# A nanobody against a Desulfurococcaceae nucleotidyltransferase domain

The starting design is a 126-residue nanobody that rests its CDR2 and CDR3 loops against a nucleotidyltransferase domain-containing protein from Desulfurococcaceae.

Target sequence: MLSRNFGKWLSRKLYVLKNWYNIASDVASILKKTIPNIEVYVFGSVIENKVSGASDVDILVVIPEDYDEFKTYLVLSKTLEDELGSTAYIIDLHVIHKSRLTMPPYKWWLKKSRRIL

Starting nanobody: QVQLVESGGGLVQAGGSLRLSCAASGRTSSIKIIGWFRQAPGKEREIVGAITWKDDYTYYADSVRGRVTISRDYAQNTVYLQMNSLKPEDTAVYYCAALVRRGFRGVFEPEGYDYWGQGTQVTVSS

This is the structural model for those sequences.
């Protein structure tokens, strides 16, 4: 067990959570290069100022209808890992078509979200 | 530390339907994707379809598209494979598998999955 490494990870995670807007902006920029015409929102504990050590940066990505949600989720998840390394593990990514925005739980998340892209 | 148990296999006539179940237990919160695979005699294990644990994204192989639906029961940590319009060529041992690794490598291949059930036999007679 290397407690030194866990401490560095926790410090990094807390830094990312405190600076969630900057990370979300970086994520949006990365994903925009991969899939055109996306919308990006942040929601969850970082927006509600209820961040804990268990928190993630919850990001909602709305993709065009001609992109398959399953395959696009895999591609974007891999893209974030390749670009951000272990920081990608702090991001909780949701990739959906616009039609799902009117359905729970996305409908509820959107009400307390902040649009990034 | 994920255990998977398949059930619902059996003998059915061509044109019939079966619903297979995959009950997950253990560290189910670590699951990223549940895949359904099948292996016919003398053939390689091949993907039938998959569902992500988050947001329920579904995938179906071309050979079964339109005849198969994957769904979940969140309360029982169970994934279902509904198969309709069954053909003799659907005869195989069906497996569910769990992918828990980050990076989602090999999602469409057996080698990408970390935990496997023991399989359930489906036999479709003409």
């Amino acid at each position: 067990m290397l407690s030194r490494n866990f401490g560095k990870w926790l410090s990094r995670k807390l830094y990312v959570l405190k600076n969630w807007y900057n990370i979300a902006s970086d994520v949006a920029s990365i994903l925009k290069k991969t899939i055109p015409n996306i919308e990006v929102y942040v929601f969850g504990s970082v927006i509600e100022n209820k961040v804990s050590g268990a928190s993630d940066v919850d990001i909602l990505v709305v993709i065009p209808e001609d992109y398959d949600e399953f395959k696009t989720y895999l591609v974007l998840s891999k893209t974030l890992e390749d670009e951000l390394g272990s920081t990608a593990y702090i991001i909780d990514l949701h990739v959906i078509h616009k039609s799902r925005l009117t359905m729970p739980p996305y409908k509820w998340w959107l009400k307390k979200s902040r649009r990034i892209l | 530390q994920v255990q998977l148990v398949e059930s619902g296999g059996g003998l059915v006539q061509a044109g019939g339907s079966l619903r297979l179940s995959c009950a997950a237990s253990g560290r189910t919160s670590s699951i990223k994707i549940i895949g359904w695979f099948r292996q016919a005699p003398g053939k390689e294990r091949e993907i039938v379809g998959a569902i992500t644990w988050k947001d329920d994204y579904t995938y179906y192989a071309d050979s079964v598209r339109g005849r198969v639906t994957i769904s979940r029961d969140y309360a029982q940590n169970t994934v279902y494979l509904q198969m309709n319009s069954l053909k003799p060529e659907d005869t195989a041992v069906y497996y569910c598998a769990a992918l828990v690794r980050r990076g989602f490598r090999g999602v469409f291949e057996p080698e990408g999955y970390d935990y496997w059930g023991q399989g359930t036999q489906v036999t479709v007679s003409s």

Numbering runs sequentially along each chain, not by an antibody scheme. A target helix presents Phe70, Tyr73 and Leu74, a patch covered by the binder's Ala50, Thr52, Tyr57, Tyr59, Phe104, Val107 and Phe108. Beside it, binder Lys54 and Asp55 reach a target strand carrying Asp92 and His94.

All structures and outcomes here come from computing and comparing models, not from measurement. Each round alters the baseline, the best design so far.

## The helix face and neighbouring strand

Round 1. What does T52Y do to complex formation?

Prediction: It is strongly disfavoured. Binder Thr52 sits against target Phe70 and Tyr73, and with tyrosine there, no reliable binding arrangement emerges. The site probably lacks room for a ring.

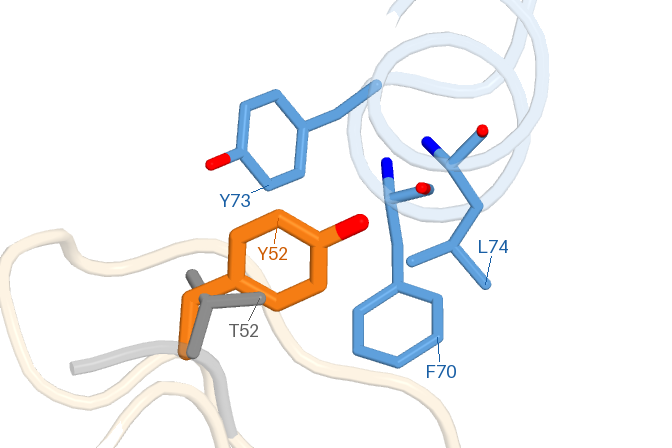
T52Y overlaid on the earlier pose near Phe70, Tyr73 and Leu74, with the old side chain gray, the new one orange and target residues blue. These views use one predicted model apiece and draw its polar contacts as dashes; the text goes by what most predictions agree on, which may be fewer bonds.

Round 2. How does F108I alter the interaction?

Prediction: It is greatly diminished. Binder Phe108 covers target Phe70 and Leu74, and the isoleucine variant cannot be placed with confidence. Both residues are hydrophobic, so the ring's size or shape seems to matter.

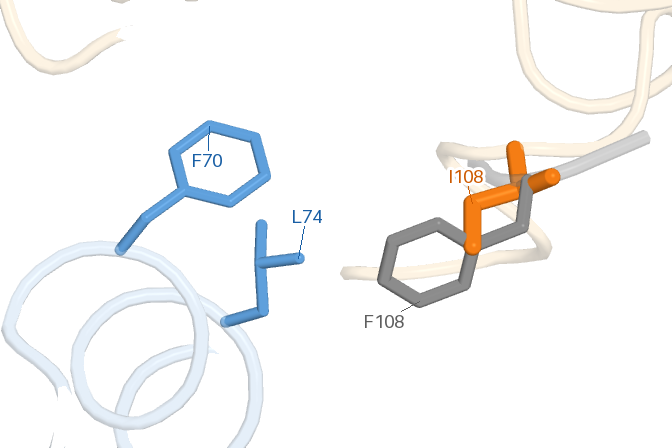
F108I beside target Phe70 and Leu74.

Round 3. Does K54S undermine what the baseline does well?

Prediction: Yes, severely. Binder Lys54 forms a salt bridge with target Asp92 and leans on His94. Serine has neither the charge nor the reach, which may explain why the pose becomes uncertain.

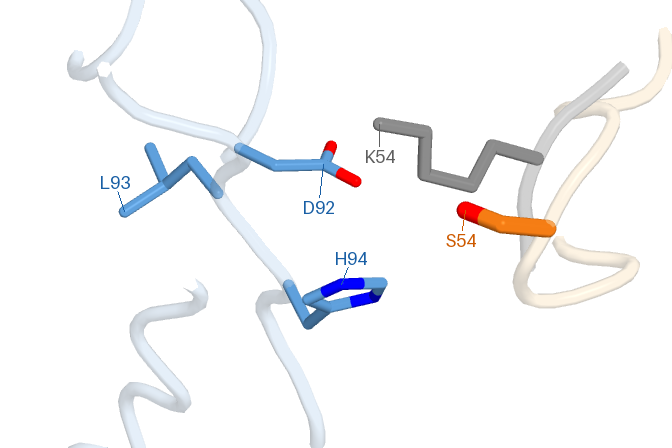
K54S with target Asp92, Leu93 and His94.

Round 4. Tighter or looser binding after F104H?

Prediction: Much looser. Binder Phe104 lies across target Tyr73, Leu74 and Ser77. Histidine keeps only Tyr73, adding a hydrogen bond to it, while binder Arg105 gains a salt bridge to target Asp82. These polar gains apparently cannot replace the broader packing.

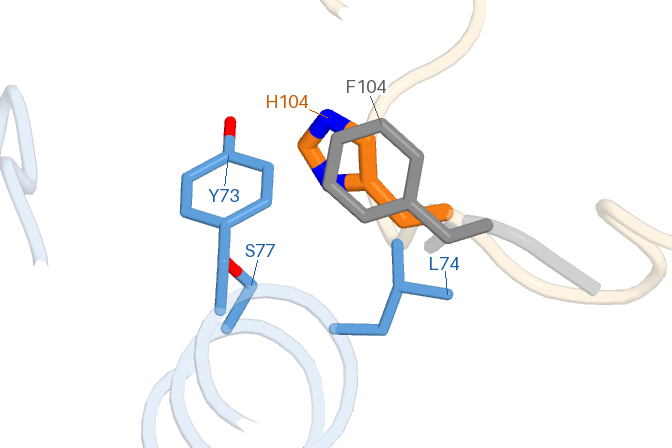
F104H against target Tyr73, Leu74 and Ser77.

Round 5. Suppose T52W and V107W were both present. Would this be a poorer binder?

Prediction: Yes, far poorer. Binder Thr52 touches target Phe70 and Tyr73, and binder Val107 touches Phe70 and Leu74. The tryptophans leave no dependable pose. Crowding would fit round 1, though neither change can be blamed individually.

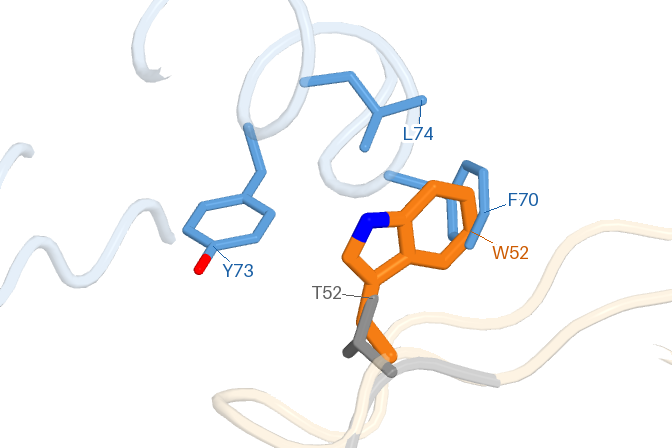
T52W overlaid on the earlier pose near target Phe70, Tyr73 and Leu74.

## The edges of the interface

Round 6. How does complex formation respond to T58F?

Prediction: It is strongly disfavoured. Either side chain only grazes target Phe70, but the nanobody shifts and its Asp55 stops packing against target Tyr106. The damage looks indirect, perhaps transmitted through CDR2.

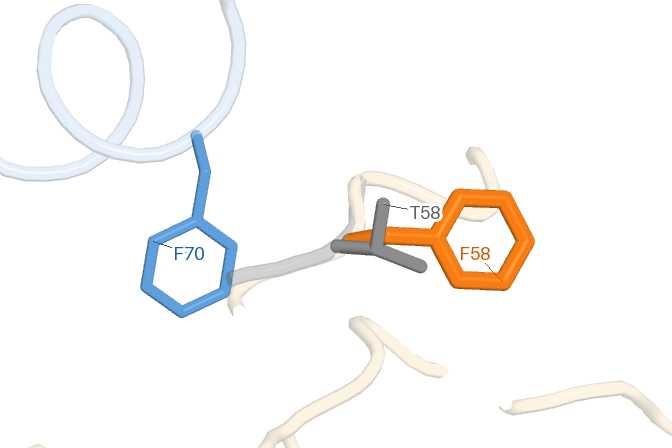
T58F near target Phe70.

Round 7. What happens to the interaction with G103E?

Prediction: It is enhanced. Binder Gly103 hardly meets target Glu81, and glutamate brings a like charge close to it. That would ordinarily repel, so the contacts do not explain the gain. G103E joins the baseline.

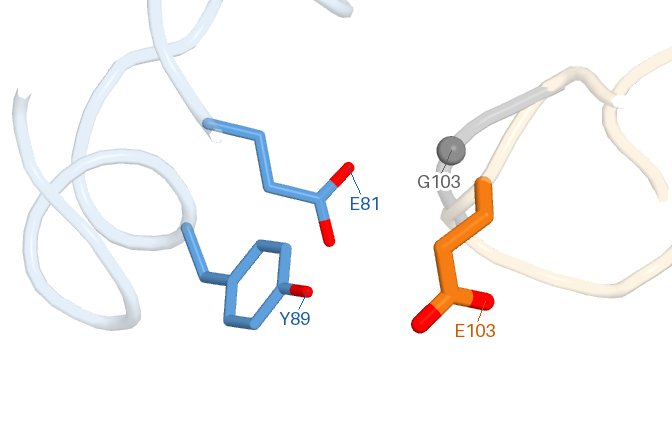
G103E with target Glu81 and Tyr89.

## Where CDR2 meets the strand

Round 8. Does D55S undercut the baseline?

Prediction: Yes, badly. Binder Asp55 packs against and hydrogen-bonds to target His94 and Tyr106, while its backbone bonds to target Arg100. Serine leaves the placement uncertain, suggesting that this version of the loop depends on aspartate's contacts.

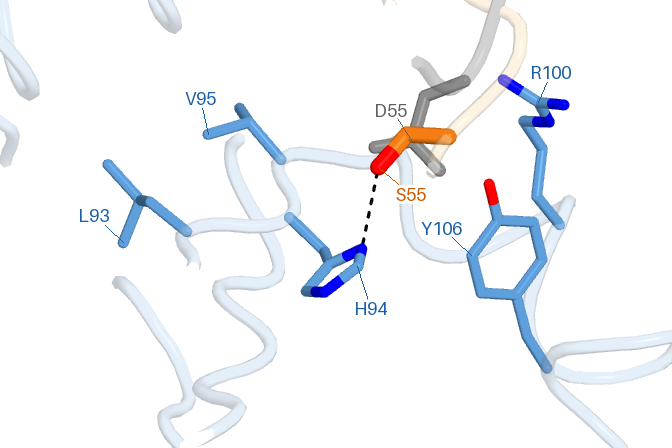
D55S among target His94, Arg100 and Tyr106.

Round 9. Tighter or looser with D55S and Y57S together?

Prediction: Tighter. Binder Ser55 keeps the packing on target His94 and the backbone bond to Arg100. Binder Ser57 gives up tyrosine's packing on target Tyr73 and Val95, retains the bond to Val95's backbone and adds one to Glu69.

Elsewhere, binder Ile33 gains contact with target Phe70 and Tyr73, binder Lys54 lets go of target Tyr73 and Leu93, and binder Tyr59 leaves target Lys71. Since D55S alone fares so poorly, Y57S rescues it, possibly by letting the loops resettle. Y57S is not tested alone, and both changes carry forward.

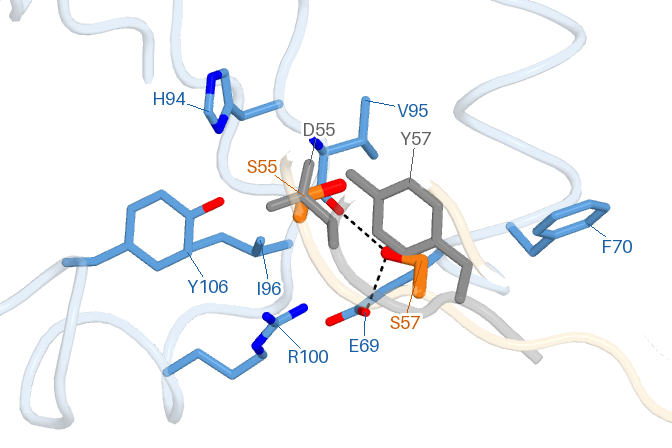
D55S and Y57S with target Glu69, Phe70, His94, Val95 and Arg100.

## CDR1 and CDR2 around Phe70 and Arg100

Round 10. Would I33A make this a poorer binder?

Prediction: Yes, much poorer. Binder Ile33, in CDR1, now rests on target Phe70 and Tyr73. Alanine is probably too short to reach those rings, and no convincing pose results.

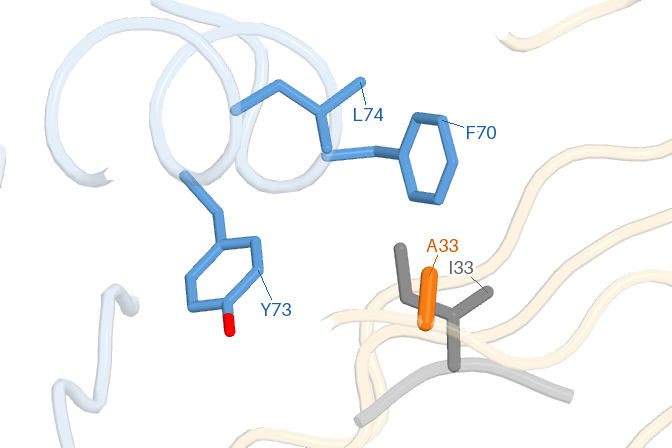
I33A beside target Phe70, Tyr73 and Leu74.

Round 11. What does S55R mean for complex formation?

Prediction: It is heavily disfavoured. Binder Ser55 fits against target His94, its backbone bonded to Arg100. The arginine variant has no trustworthy placement, perhaps because of its bulk or its positive charge near Arg100.

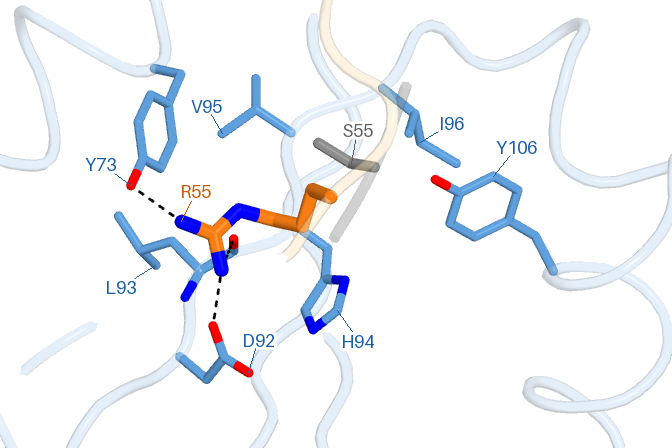
S55R among target Asp92, His94, Val95 and Tyr106.

Round 12. How do S57E and F108D together affect the interaction?

Prediction: It is sharply diminished. Binder Ser57 hydrogen-bonds to target Glu69, binder Phe108 covers target Phe70 and Leu74, and replacing both leaves the pose unresolved. Glutamate may repel Glu69, and aspartate would be costly to bury, but their effects cannot be separated.

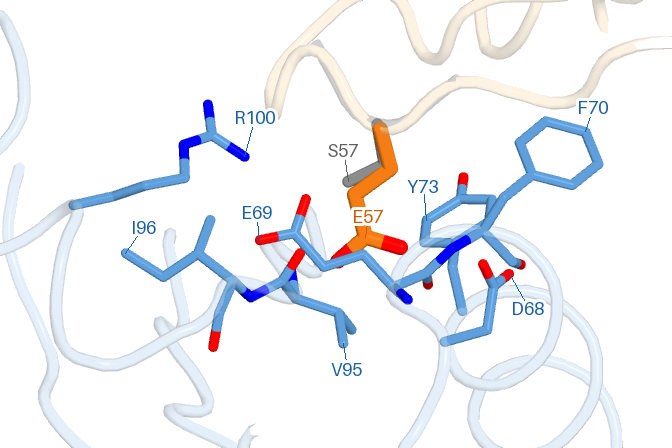
S57E overlaid on the earlier pose near target Glu69, Phe70, Val95 and Arg100.

Round 13. Does Y59R erode the baseline's strengths?

Prediction: Yes, by a wide margin. Arginine keeps tyrosine's contact with target Phe70 but also presses against Lys71, a likely source of repulsion. Among other shifts, binder Lys54 leaves target His94, and binder Ser57 loses its bond to the backbone of target Val95.

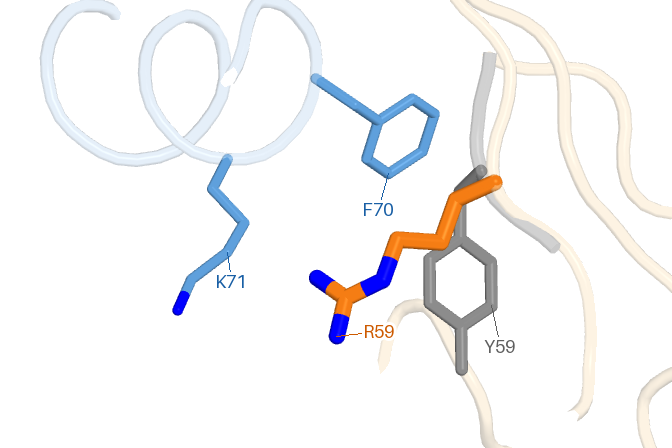
Y59R next to target Phe70 and Lys71.

Round 14. Is binding tighter or looser after S57G?

Prediction: Neither, really. Glycine forfeits serine's hydrogen bonds to target Glu69 and Val95, and binder Phe108 slips off target Leu74. Binder Ser55 takes over the bond to Val95's backbone, which may compensate. The baseline keeps Ser57.

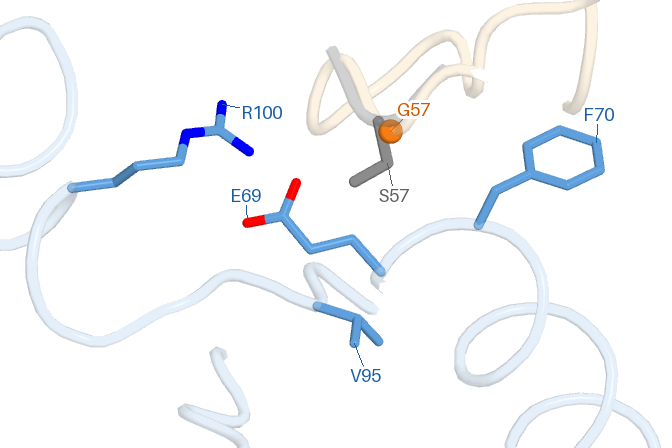
S57G with target Glu69, Phe70, Val95 and Arg100.

Round 15. Suppose T58P were present. Would the binder be poorer?

Prediction: No, better. Like threonine, proline only brushes target Phe70. Binder Ser57 gains a hydrogen bond to target Arg100 and stops packing on Phe70, while binder Lys54 leaves target His94. Proline restricts the backbone, so this position may act through loop shape, which would also fit T58F. T58P enters the baseline.

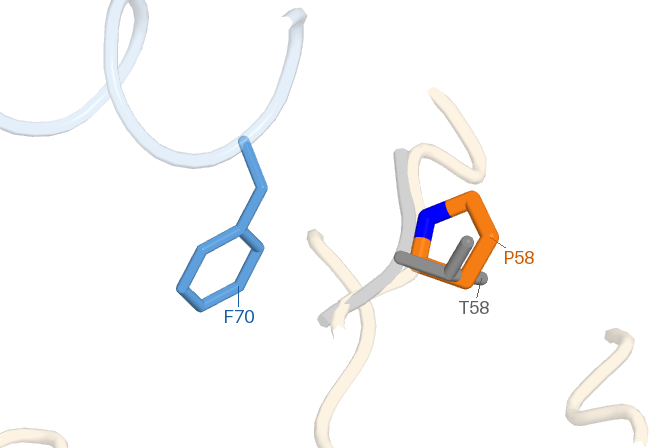
T58P near target Phe70.

Round 16. What effect does D56S have on complex formation?

Prediction: Essentially none. Both aspartate and serine make only glancing contact with target Arg100, so this side chain probably contributes little. The binder keeps Asp56.

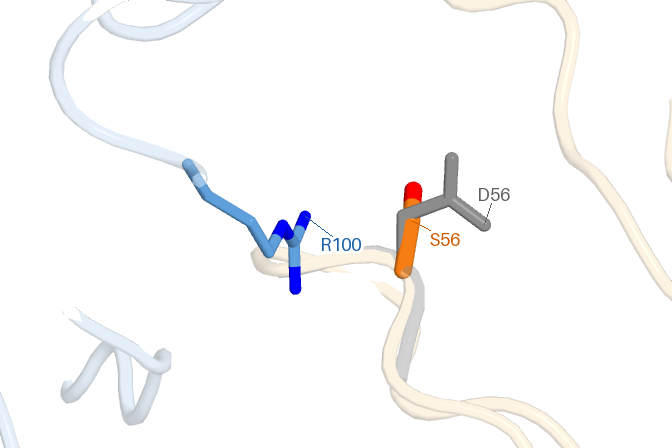
D56S near target Arg100.

## The whole interface

The best design combines D55S, Y57S, T58P and G103E. Its interface is modelled with confidence, and it is predicted to bind far better than the starting nanobody.

Final sequence: QVQLVESGGGLVQAGGSLRLSCAASGRTSSIKIIGWFRQAPGKEREIVGAITWKSDSPYYADSVRGRVTISRDYAQNTVYLQMNSLKPEDTAVYYCAALVRREFRGVFEPEGYDYWGQGTQVTVSS

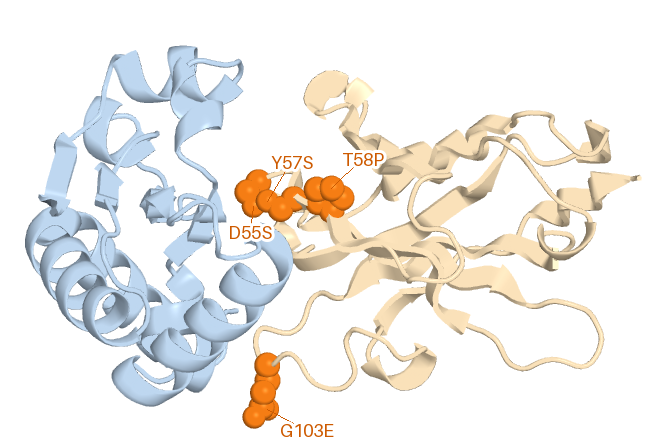
The final complex, with the target pale blue, the binder pale orange and side chains that differ from the start as orange spheres.

The predictions favour close, largely hydrophobic coverage of target Phe70, Tyr73 and Leu74. On the binder, that means aromatic Tyr59, Phe104 and Phe108, the reach of Ile33, and compact Thr52, alongside Ala50 and Val107.

Toward the strand, they favour polar contacts: binder Lys54 paired with target Asp92, and small residues together at binder positions 55 and 57, with a hydrogen bond to the backbone of target Val95. Proline suits binder position 58, and glutamate helps at 103 for reasons that remain unclear.

They disfavour large rings at binder positions 52 and 58, arginine at 55 or 59, serine at 55 while Tyr57 remains, and smaller or more polar replacements for Ile33, Phe104 and Phe108.